Target, a MoaD/ThiS family protein from Chloroflexota: MATVYIPTLLRHLTDGIDQIQISGQNIGQVIDGLDSRYPGFKKRLIDGDEIHAEIAVIIDQEVVDRDLLEVVHQDSDVHFVPSVSGGSAKNQESFRVNPLT

Starting design, a 78-residue minibinder: NNNYGNKDILTARRKGGKWTTEVEPRSDVPESMLIEVALMMLVLIKEGRSPEEVKRLMEEYLKEKYPDYRFEVRVEPQ

Computed backbone of the complex, before any changes:
Amino acid sequence: MATVYIPTLLRHLTDGIDQIQISGQNIGQVIDGLDSRYPGFKKRLIDGDEIHAEIAVIIDQEVVDRDLLEVVHQDSDVHFVPSVSGGSAKNQESFRVNPLT
Amino acid sequence: NNNYGNKDILTARRKGGKWTTEVEPRSDVPESMLIEVALMMLVLIKEGRSPEEVKRLMEEYLKEKYPDYRFEVRVEPQ
Repeated sequence: MATVYIPTLLRHLTDGIDQIQISGQNIGQVIDGLDSRYPGFKKRLIDGDEIHAEIAVIIDQEVVDRDLLEVVHQDSDVHFVPSVSGGSAKNQESFRVNPLT
Repeated sequence: NNNYGNKDILTARRKGGKWTTEVEPRSDVPESMLIEVALMMLVLIKEGRSPEEVKRLMEEYLKEKYPDYRFEVRVEPQ
């Protein structure tokens, strides 16, 4: 199952839960699973056939396109975060976030 | 360990041809918020925004959405 990290602005929909295990082979299926558990979640993430321009998607430390068919692997980490520009990334760069020390 | 006047520092750095984002926590900001903000910064970088634009956009967002917190945004050159 993928671990989905809930953005701060949407945590009121999950009663404050910041991560949720969801099954899915792509982002669209993962979002369907989220909406099934928390009704109304899908409309906050999807505009028609793609993810809202105001949302960025990070899978396993890689920024991916806002395409519902983006592949999600077993045990993937999926982050939905606000996008202040609405763009998408195509670079194959990775990232790392240092924990509190 | 009062964080009044302290700033959480968000740094994007290019290392070995790859971008990383780091958070230097200096306040009581929740870790999950710091991670989210760091990822937002990485997204802007991957869109090809200049260091100056990344700093501006992130600082504007943080001032609007989290006015009670103090952040310093840094984008270190390649």

The site is a largely nonpolar patch of the target's strands, formed by Ala56, Ile58, His79, Val81 and Pro82. Target Pro7, Thr8 and Arg11 lie along one edge, and the loops carrying target Gln61 to Val63 and Ser83 to Ser85 also border it. The starting binder lays its first helix, from Ser32 to Glu47, across this surface. All structures and outcomes here are computed rather than measured, with effects on binding inferred from how the modelled interfaces score. Below, residues belong to the binder unless identified as the target's.

## Step 1: L44I

Leu44, in the first helix, rests against target Val84. Replacing it with its isomer is expected to hurt, and the starting sequence remains the working design. The variant has no reliable pose, so its contacts are unknown, but isoleucine's branch next to the backbone may fit this helix less well.

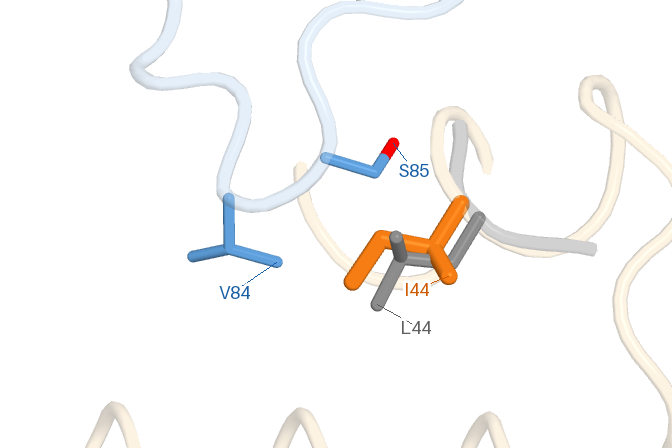
L44I near target Val84 and Ser85, with the old side chain gray, the new one orange and target residues blue. Throughout, dashed lines are the polar contacts of just the one model drawn; the description keeps to bonds found in a majority of the models.

## Step 2: P25A+K46L

Pro25 sits in a loop without a lasting target contact, while Lys46 forms a salt bridge with target Glu62 and touches target Val63. The pair scores far below the working design. The model cannot place the variant with confidence. Lost charge pairing or a loosened loop could be responsible, and this step does not separate them.

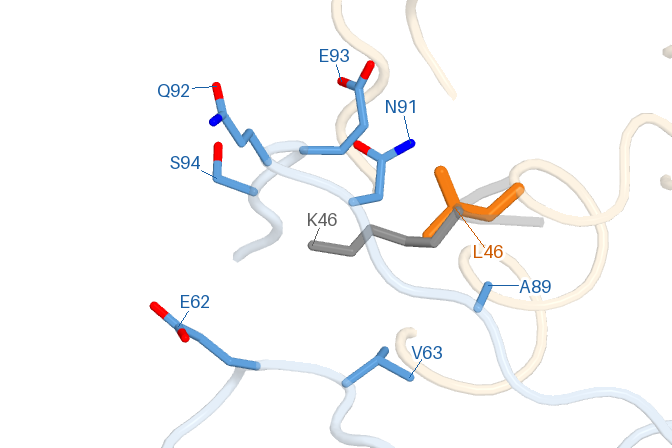
K46L with target Glu62, Val63 and nearby residues of the target's C-terminal stretch.

## Step 3: E47V

Glu47, late in the first helix, hydrogen-bonds to target Ser85 and lies against target Gly87. Valine here is computed to be strongly unfavorable, and no dependable complex emerges. A short, β-branched side chain is a relatively poor helix former and may disturb this end of the binding helix.

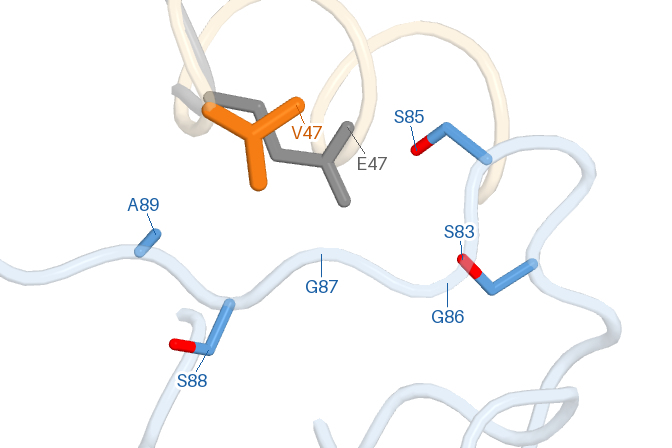
E47V overlaid on the earlier pose, beside target Ser83, Ser85 and Gly87.

## Step 4: P25F

This mutation puts an aromatic ring in place of loop residue Pro25, which has no regular partner on the target. It scores below the working design, and its placement is uncertain. Contacts do not explain the result, though proline's rigidity may help shape the loop leading into the first helix.

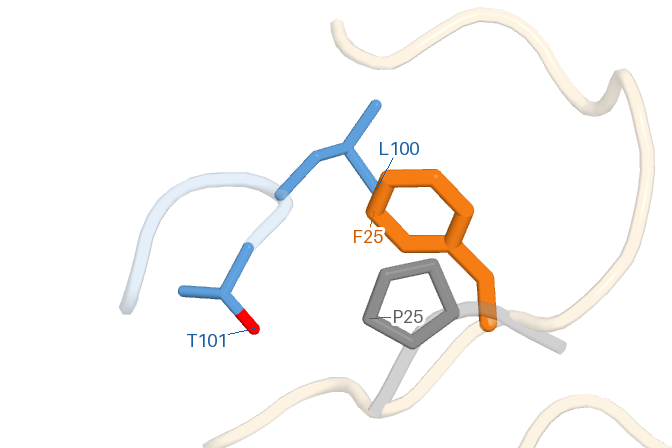
P25F overlaid on the earlier pose, with target Leu100 and Thr101.

## Step 5: R49Q

Arg49, in the loop after the first helix, only grazes target Ser85. Glutamine leaves the prediction essentially unchanged and is not adopted. Gln49 grazes the same serine, while the pose shifts and brings Leu44 against it too. The charge at this peripheral position appears to matter little.

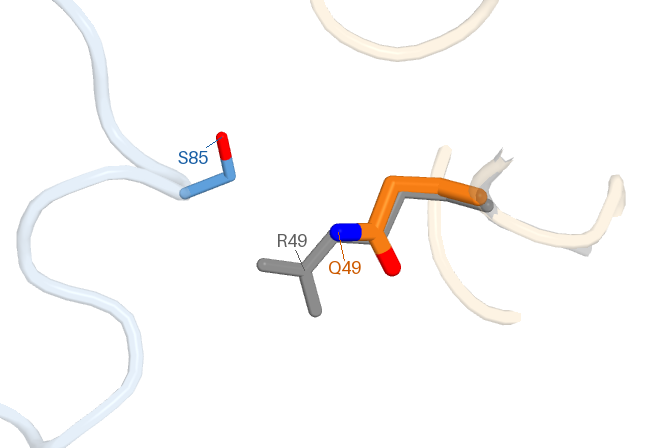
R49Q beside target Ser85, with the old binder overlaid on the new pose.

## Step 6: M33D+E47Q

These mutations lie toward opposite ends of the first helix, where Met33 brushes target Thr8 and Glu47 contacts target Ser85 and Gly87. Together they are expected to help greatly, and the variant becomes the working design.

Asp33 hydrogen-bonds to target Thr8 and forms a salt bridge with target Arg11, whereas Gln47 only skims target Ser83 to Ser85. The binder shifts, adding a backbone hydrogen bond between Thr21 and target Gln61. Lys46 loses its salt bridge, and Leu39 and Val43 part from target Val81 and Val63, respectively. The new polar contacts of Asp33 are a plausible source of the gain, but neither mutation is tested alone.

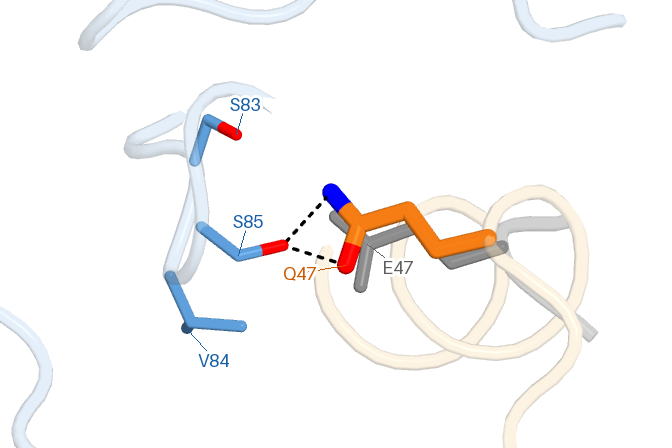
E47Q beside target Ser83, Val84 and Ser85, with the old binder overlaid on the new pose.

## Step 7: L57H

Leu57 belongs to the second helix and makes no consistent contact with the target. Histidine is computed to be favorable and is carried forward. His57 has only a glancing contact with target Phe95, too little to explain the improvement.

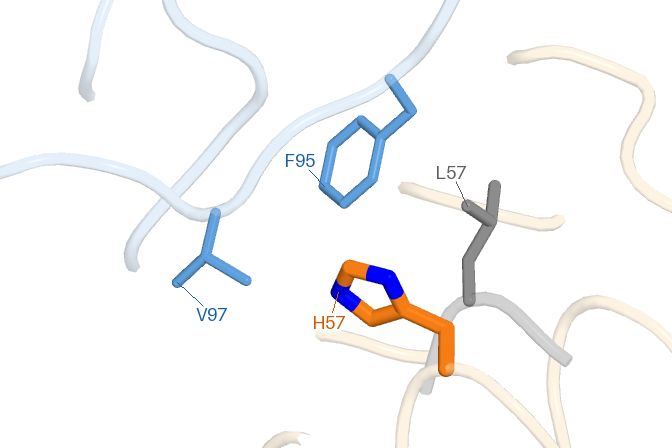
L57H with target Phe95 and Val97.

## Step 8: E52K

This mutation reverses the charge of Glu52, another second-helix residue with no steady target partner. The variant scores about level with the working design, so glutamate stays. Lys52 also remains clear of the target, which probably explains why its charge makes little difference.

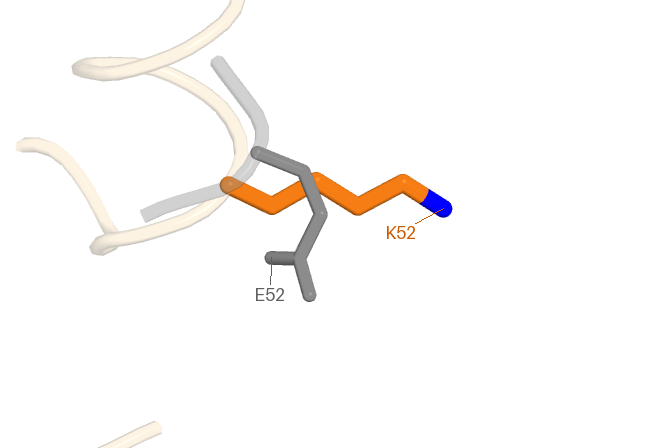
E52K, with no target residue near enough to be drawn.

## Step 9: K18E+M40V

In the working design, Lys18 on the second strand forms a salt bridge with target Glu62, and Met40 covers target Val81 and Pro82. The double mutation is expected to hurt badly and is dropped.

Glu18 pairs instead with target Arg96 and touches target Ser94, while Val40 reaches only target Pro82. The pose shifts and, although new contacts form elsewhere, Thr21 loses its hydrogen bonds to target Gln61. Thinner packing at the center, a redirected salt bridge, or both may account for the loss.

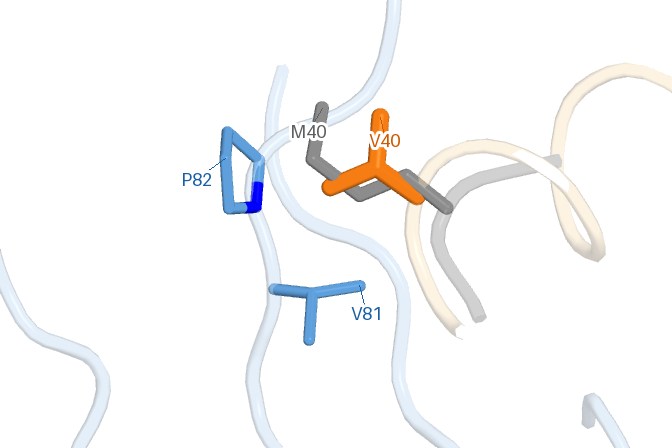
M40V beside target Val81 and Pro82, with the old binder overlaid on the new pose.

## Step 10: S32I

Ser32, early in the first helix, hydrogen-bonds to target Arg11 and touches target Asp18. Isoleucine scores above the working design and is kept.

Ile32 gives up the hydrogen bond and lies against target Tyr5 and Asp18. Farther along, Val43 meets target Ser83 and Gln47 hydrogen-bonds to the backbone of target Val84, while Glu36 leaves target Val81. The benefit may come from the added packing or from these adjustments. The serine's bond is probably expendable because Asp33 and Glu36 both engage the same arginine.

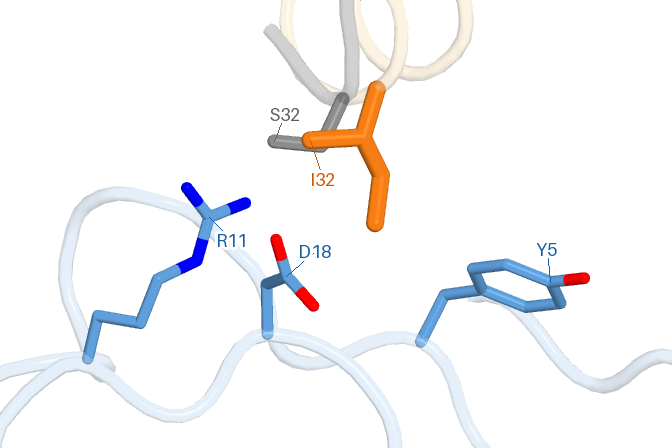
S32I with target Tyr5, Arg11 and Asp18.

## Step 11: T21H+E36H

Thr21, on the second strand, hydrogen-bonds to target Gln61. Glu36 rests on target Pro7, hydrogen-bonds to the backbone and side chain of target Thr8, and forms a salt bridge with target Arg11. Histidine at both positions is computed to be highly unfavorable.

His21 still touches target Gln61, and His36 lies against target Tyr5, Pro7 and Val81, but the polar bonds at both positions are gone. Leu42 also loses contact with target Gln61. Simple packing seems a poor substitute for those bonds, though each mutation's share is unknown.

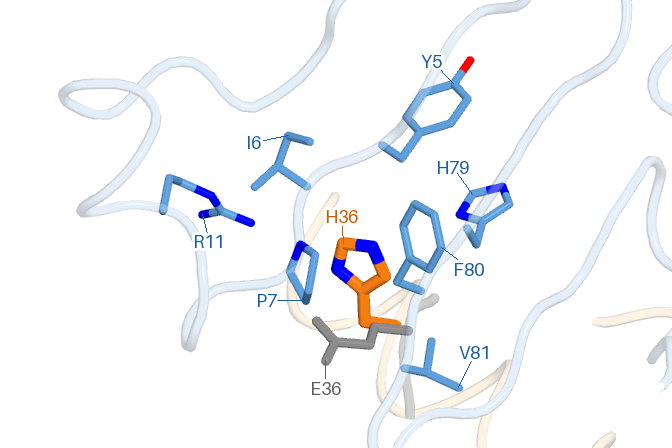
E36H among target Tyr5, Pro7, Arg11, His79 and Val81.

## Step 12: E36N

Here Glu36, the partner of target Pro7, Thr8 and Arg11, is changed alone to a shorter, neutral residue. The result falls below the working design. Asn36 finds a hydrogen bond to target His79 but retains none of the glutamate's contacts. This suggests that the position needs reach and negative charge to engage target Thr8 and Arg11 together.

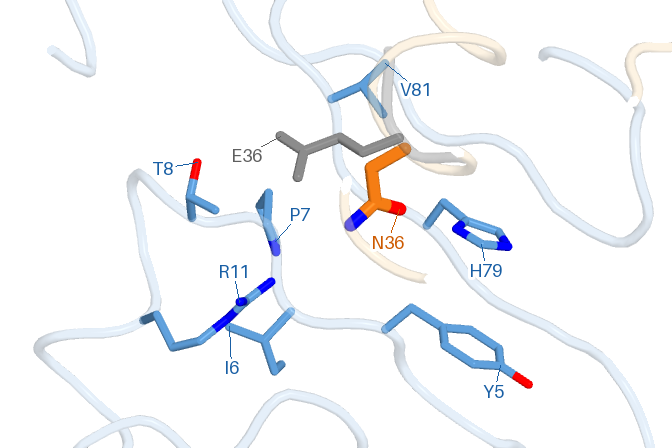
E36N with target Pro7, Thr8, Arg11 and His79.

## Step 13: V43L

Val43 sits on the binding face of the first helix, against target Ala56 and Ser83. Enlarging it to leucine is expected to hurt severely. No trustworthy pose is available to show why. Both residues are nonpolar, so a likely cause is that leucine does not fit where the helix comes close to the target.

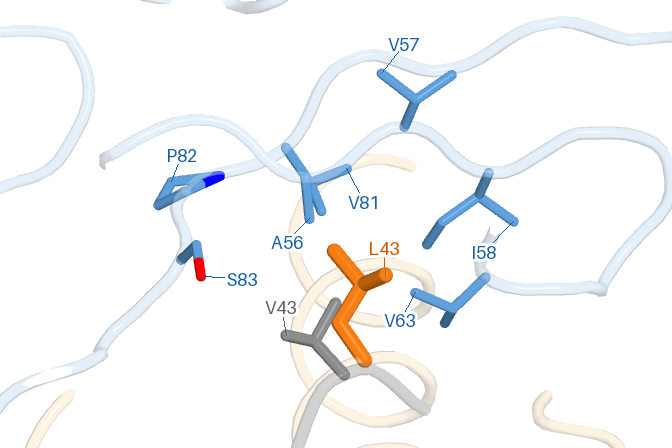
V43L overlaid on the earlier pose, near target Ala56, Ile58, Val63 and Ser83.

## Step 14: L39T

Leu39 nestles against Ile58 and His79 on the target's strands. With threonine here, the variant scores far below the working design. Thr39 touches target Ile58 and Val81, but the pose shifts, separating Met40 from target Pro82, Val43 from target Ser83 and Gln47 from target Val84. Leucine's larger nonpolar side chain probably helps seat the whole helix.

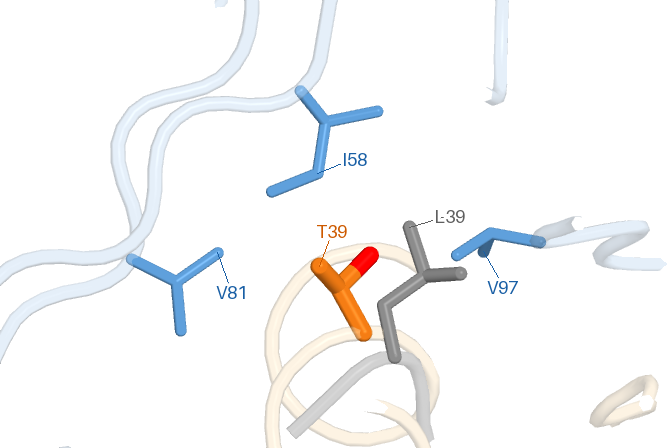
L39T near target Ile58, Val81 and Val97, with the old binder overlaid on the new pose.

## Step 15: I32L+E36M

Ile32 contacts target Tyr5 and Asp18, and Glu36, one helical turn away, bonds to target Thr8 and Arg11. The combination is computed to be very unfavorable. Leu32 keeps the same partners, whereas Met36 retains only target Pro7. Met40 also leaves target Val81, while Leu44 gains target Val84. The loss of the glutamate's polar bonds is the likelier cause, in line with E36N, although a cost from Leu32 cannot be excluded.

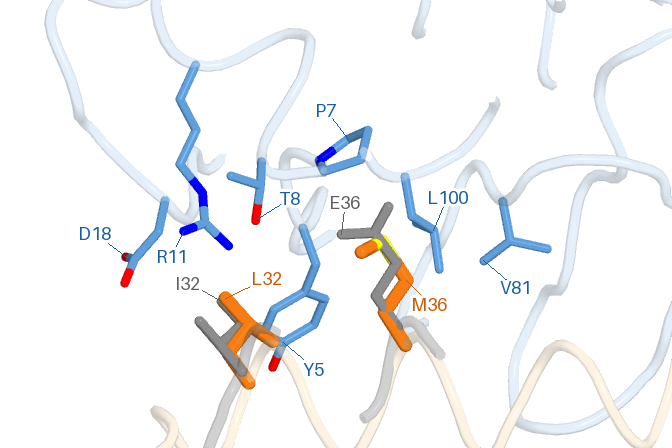
I32L+E36M with target Tyr5, Pro7, Thr8, Arg11 and Asp18.

## Step 16: Q47L

Gln47 hydrogen-bonds to the backbone of target Val84. Leucine is predicted to be roughly neutral, and glutamine is retained. Leu47 makes no lasting target contact, so the hydrogen bond appears dispensable. Tolerance of helix-friendly leucine also fits the idea that valine's shape was the difficulty in step 3, although that was a different background.

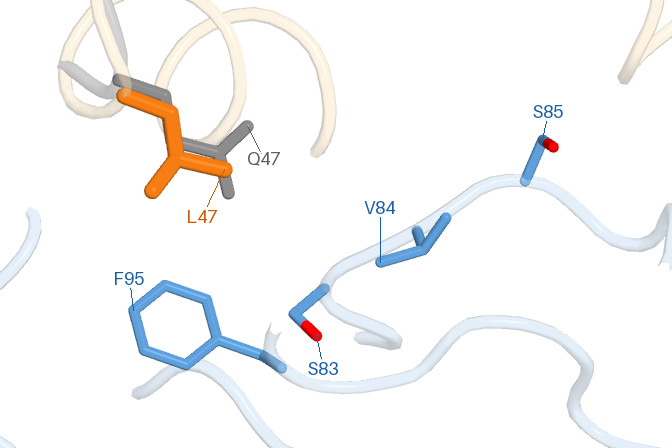
Q47L with target Ser83, Val84, Ser85 and Phe95.

## Step 17: E36V+L39E

This pair removes the carboxylate that Glu36 presents to target Thr8 and Arg11, and introduces one where Leu39 meets target Ile58 and His79. It scores far below the working design, with no reliable binding pose. Each change plausibly mismatches its surroundings: valine's side chain cannot form the polar bonds, and glutamate would bring a charge onto a mostly nonpolar patch.

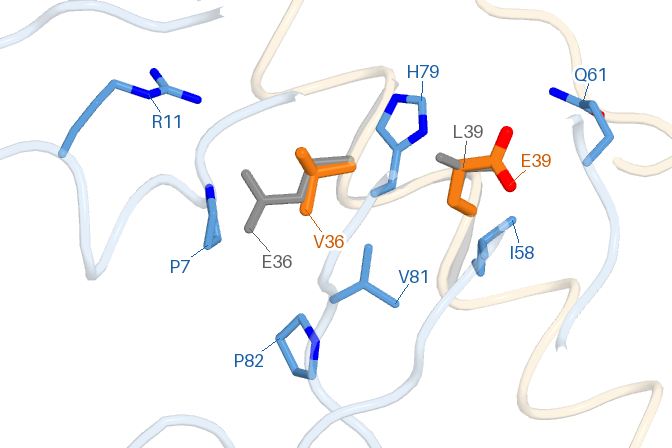
E36V+L39E overlaid on the earlier pose, near target Pro7, Arg11, Ile58 and His79.

## Step 18: I32A+D33N

Ile32 lies against target Tyr5 and Asp18, while Asp33 bonds to target Thr8 and pairs with target Arg11. Changing both makes little computed difference, and the working design stands.

Ala32 touches only target Asp18, and Asn33 hydrogen-bonds to both target Thr8 and Arg11. Glu36 and Leu44 gain packing against target Val81 and Val84, respectively, which may offset the smaller side chain at position 32. In this combination, a neutral hydrogen-bonding group seems sufficient at position 33.

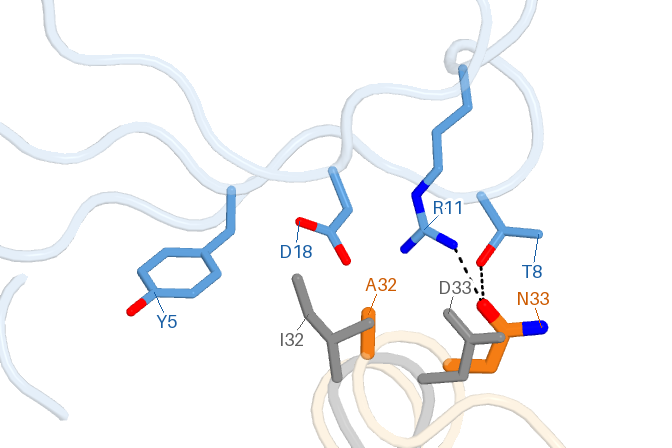
I32A+D33N with target Tyr5, Thr8, Arg11 and Asp18.

## The final design and the target's preferences

The best design overall comes from step 10. It carries S32I+M33D+E47Q+L57H, scores far above the start, and has a confidently predicted interface.

Final sequence: NNNYGNKDILTARRKGGKWTTEVEPRSDVPEIDLIEVALMMLVLIKQGRSPEEVKRHMEEYLKEKYPDYRFEVRVEPQ

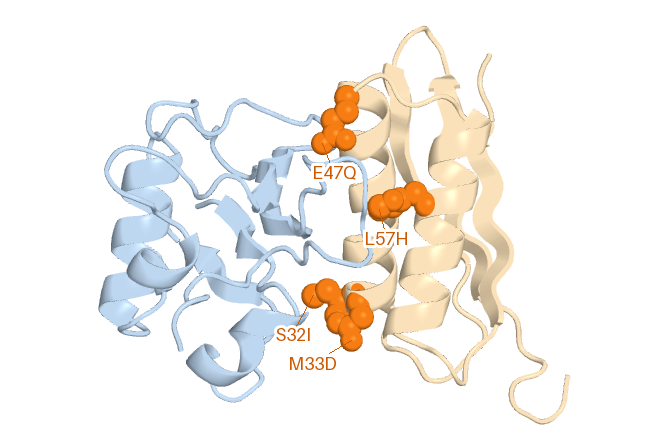
The whole final complex, with the target pale blue, the binder pale orange and side chains that differ from the start shown as orange spheres.

The predictions favor a helix with a closely fitted nonpolar center: leucine at position 39 against target Ile58 and His79, and a compact valine at 43 against target Ala56 and Ser83. Methionine at 40 spans target Val81 and Pro82, though it is never changed alone. At the polar edge, they favor glutamate at 36 and a short hydrogen-bonding residue at 33, aspartate or possibly asparagine, both facing target Thr8 and Arg11. Isoleucine is preferred to serine at 32, and histidine to leucine at 57, the latter for unclear reasons. Thr21 supplies further hydrogen bonds to target Gln61.

Positions 49 and 52 tolerate the changes tried, and 47 accepts glutamine or leucine. The predictions argue against removing the carboxylate at 36, putting a small or polar residue at 39, enlarging 43, introducing β-branched residues at 44 or 47, and replacing Pro25.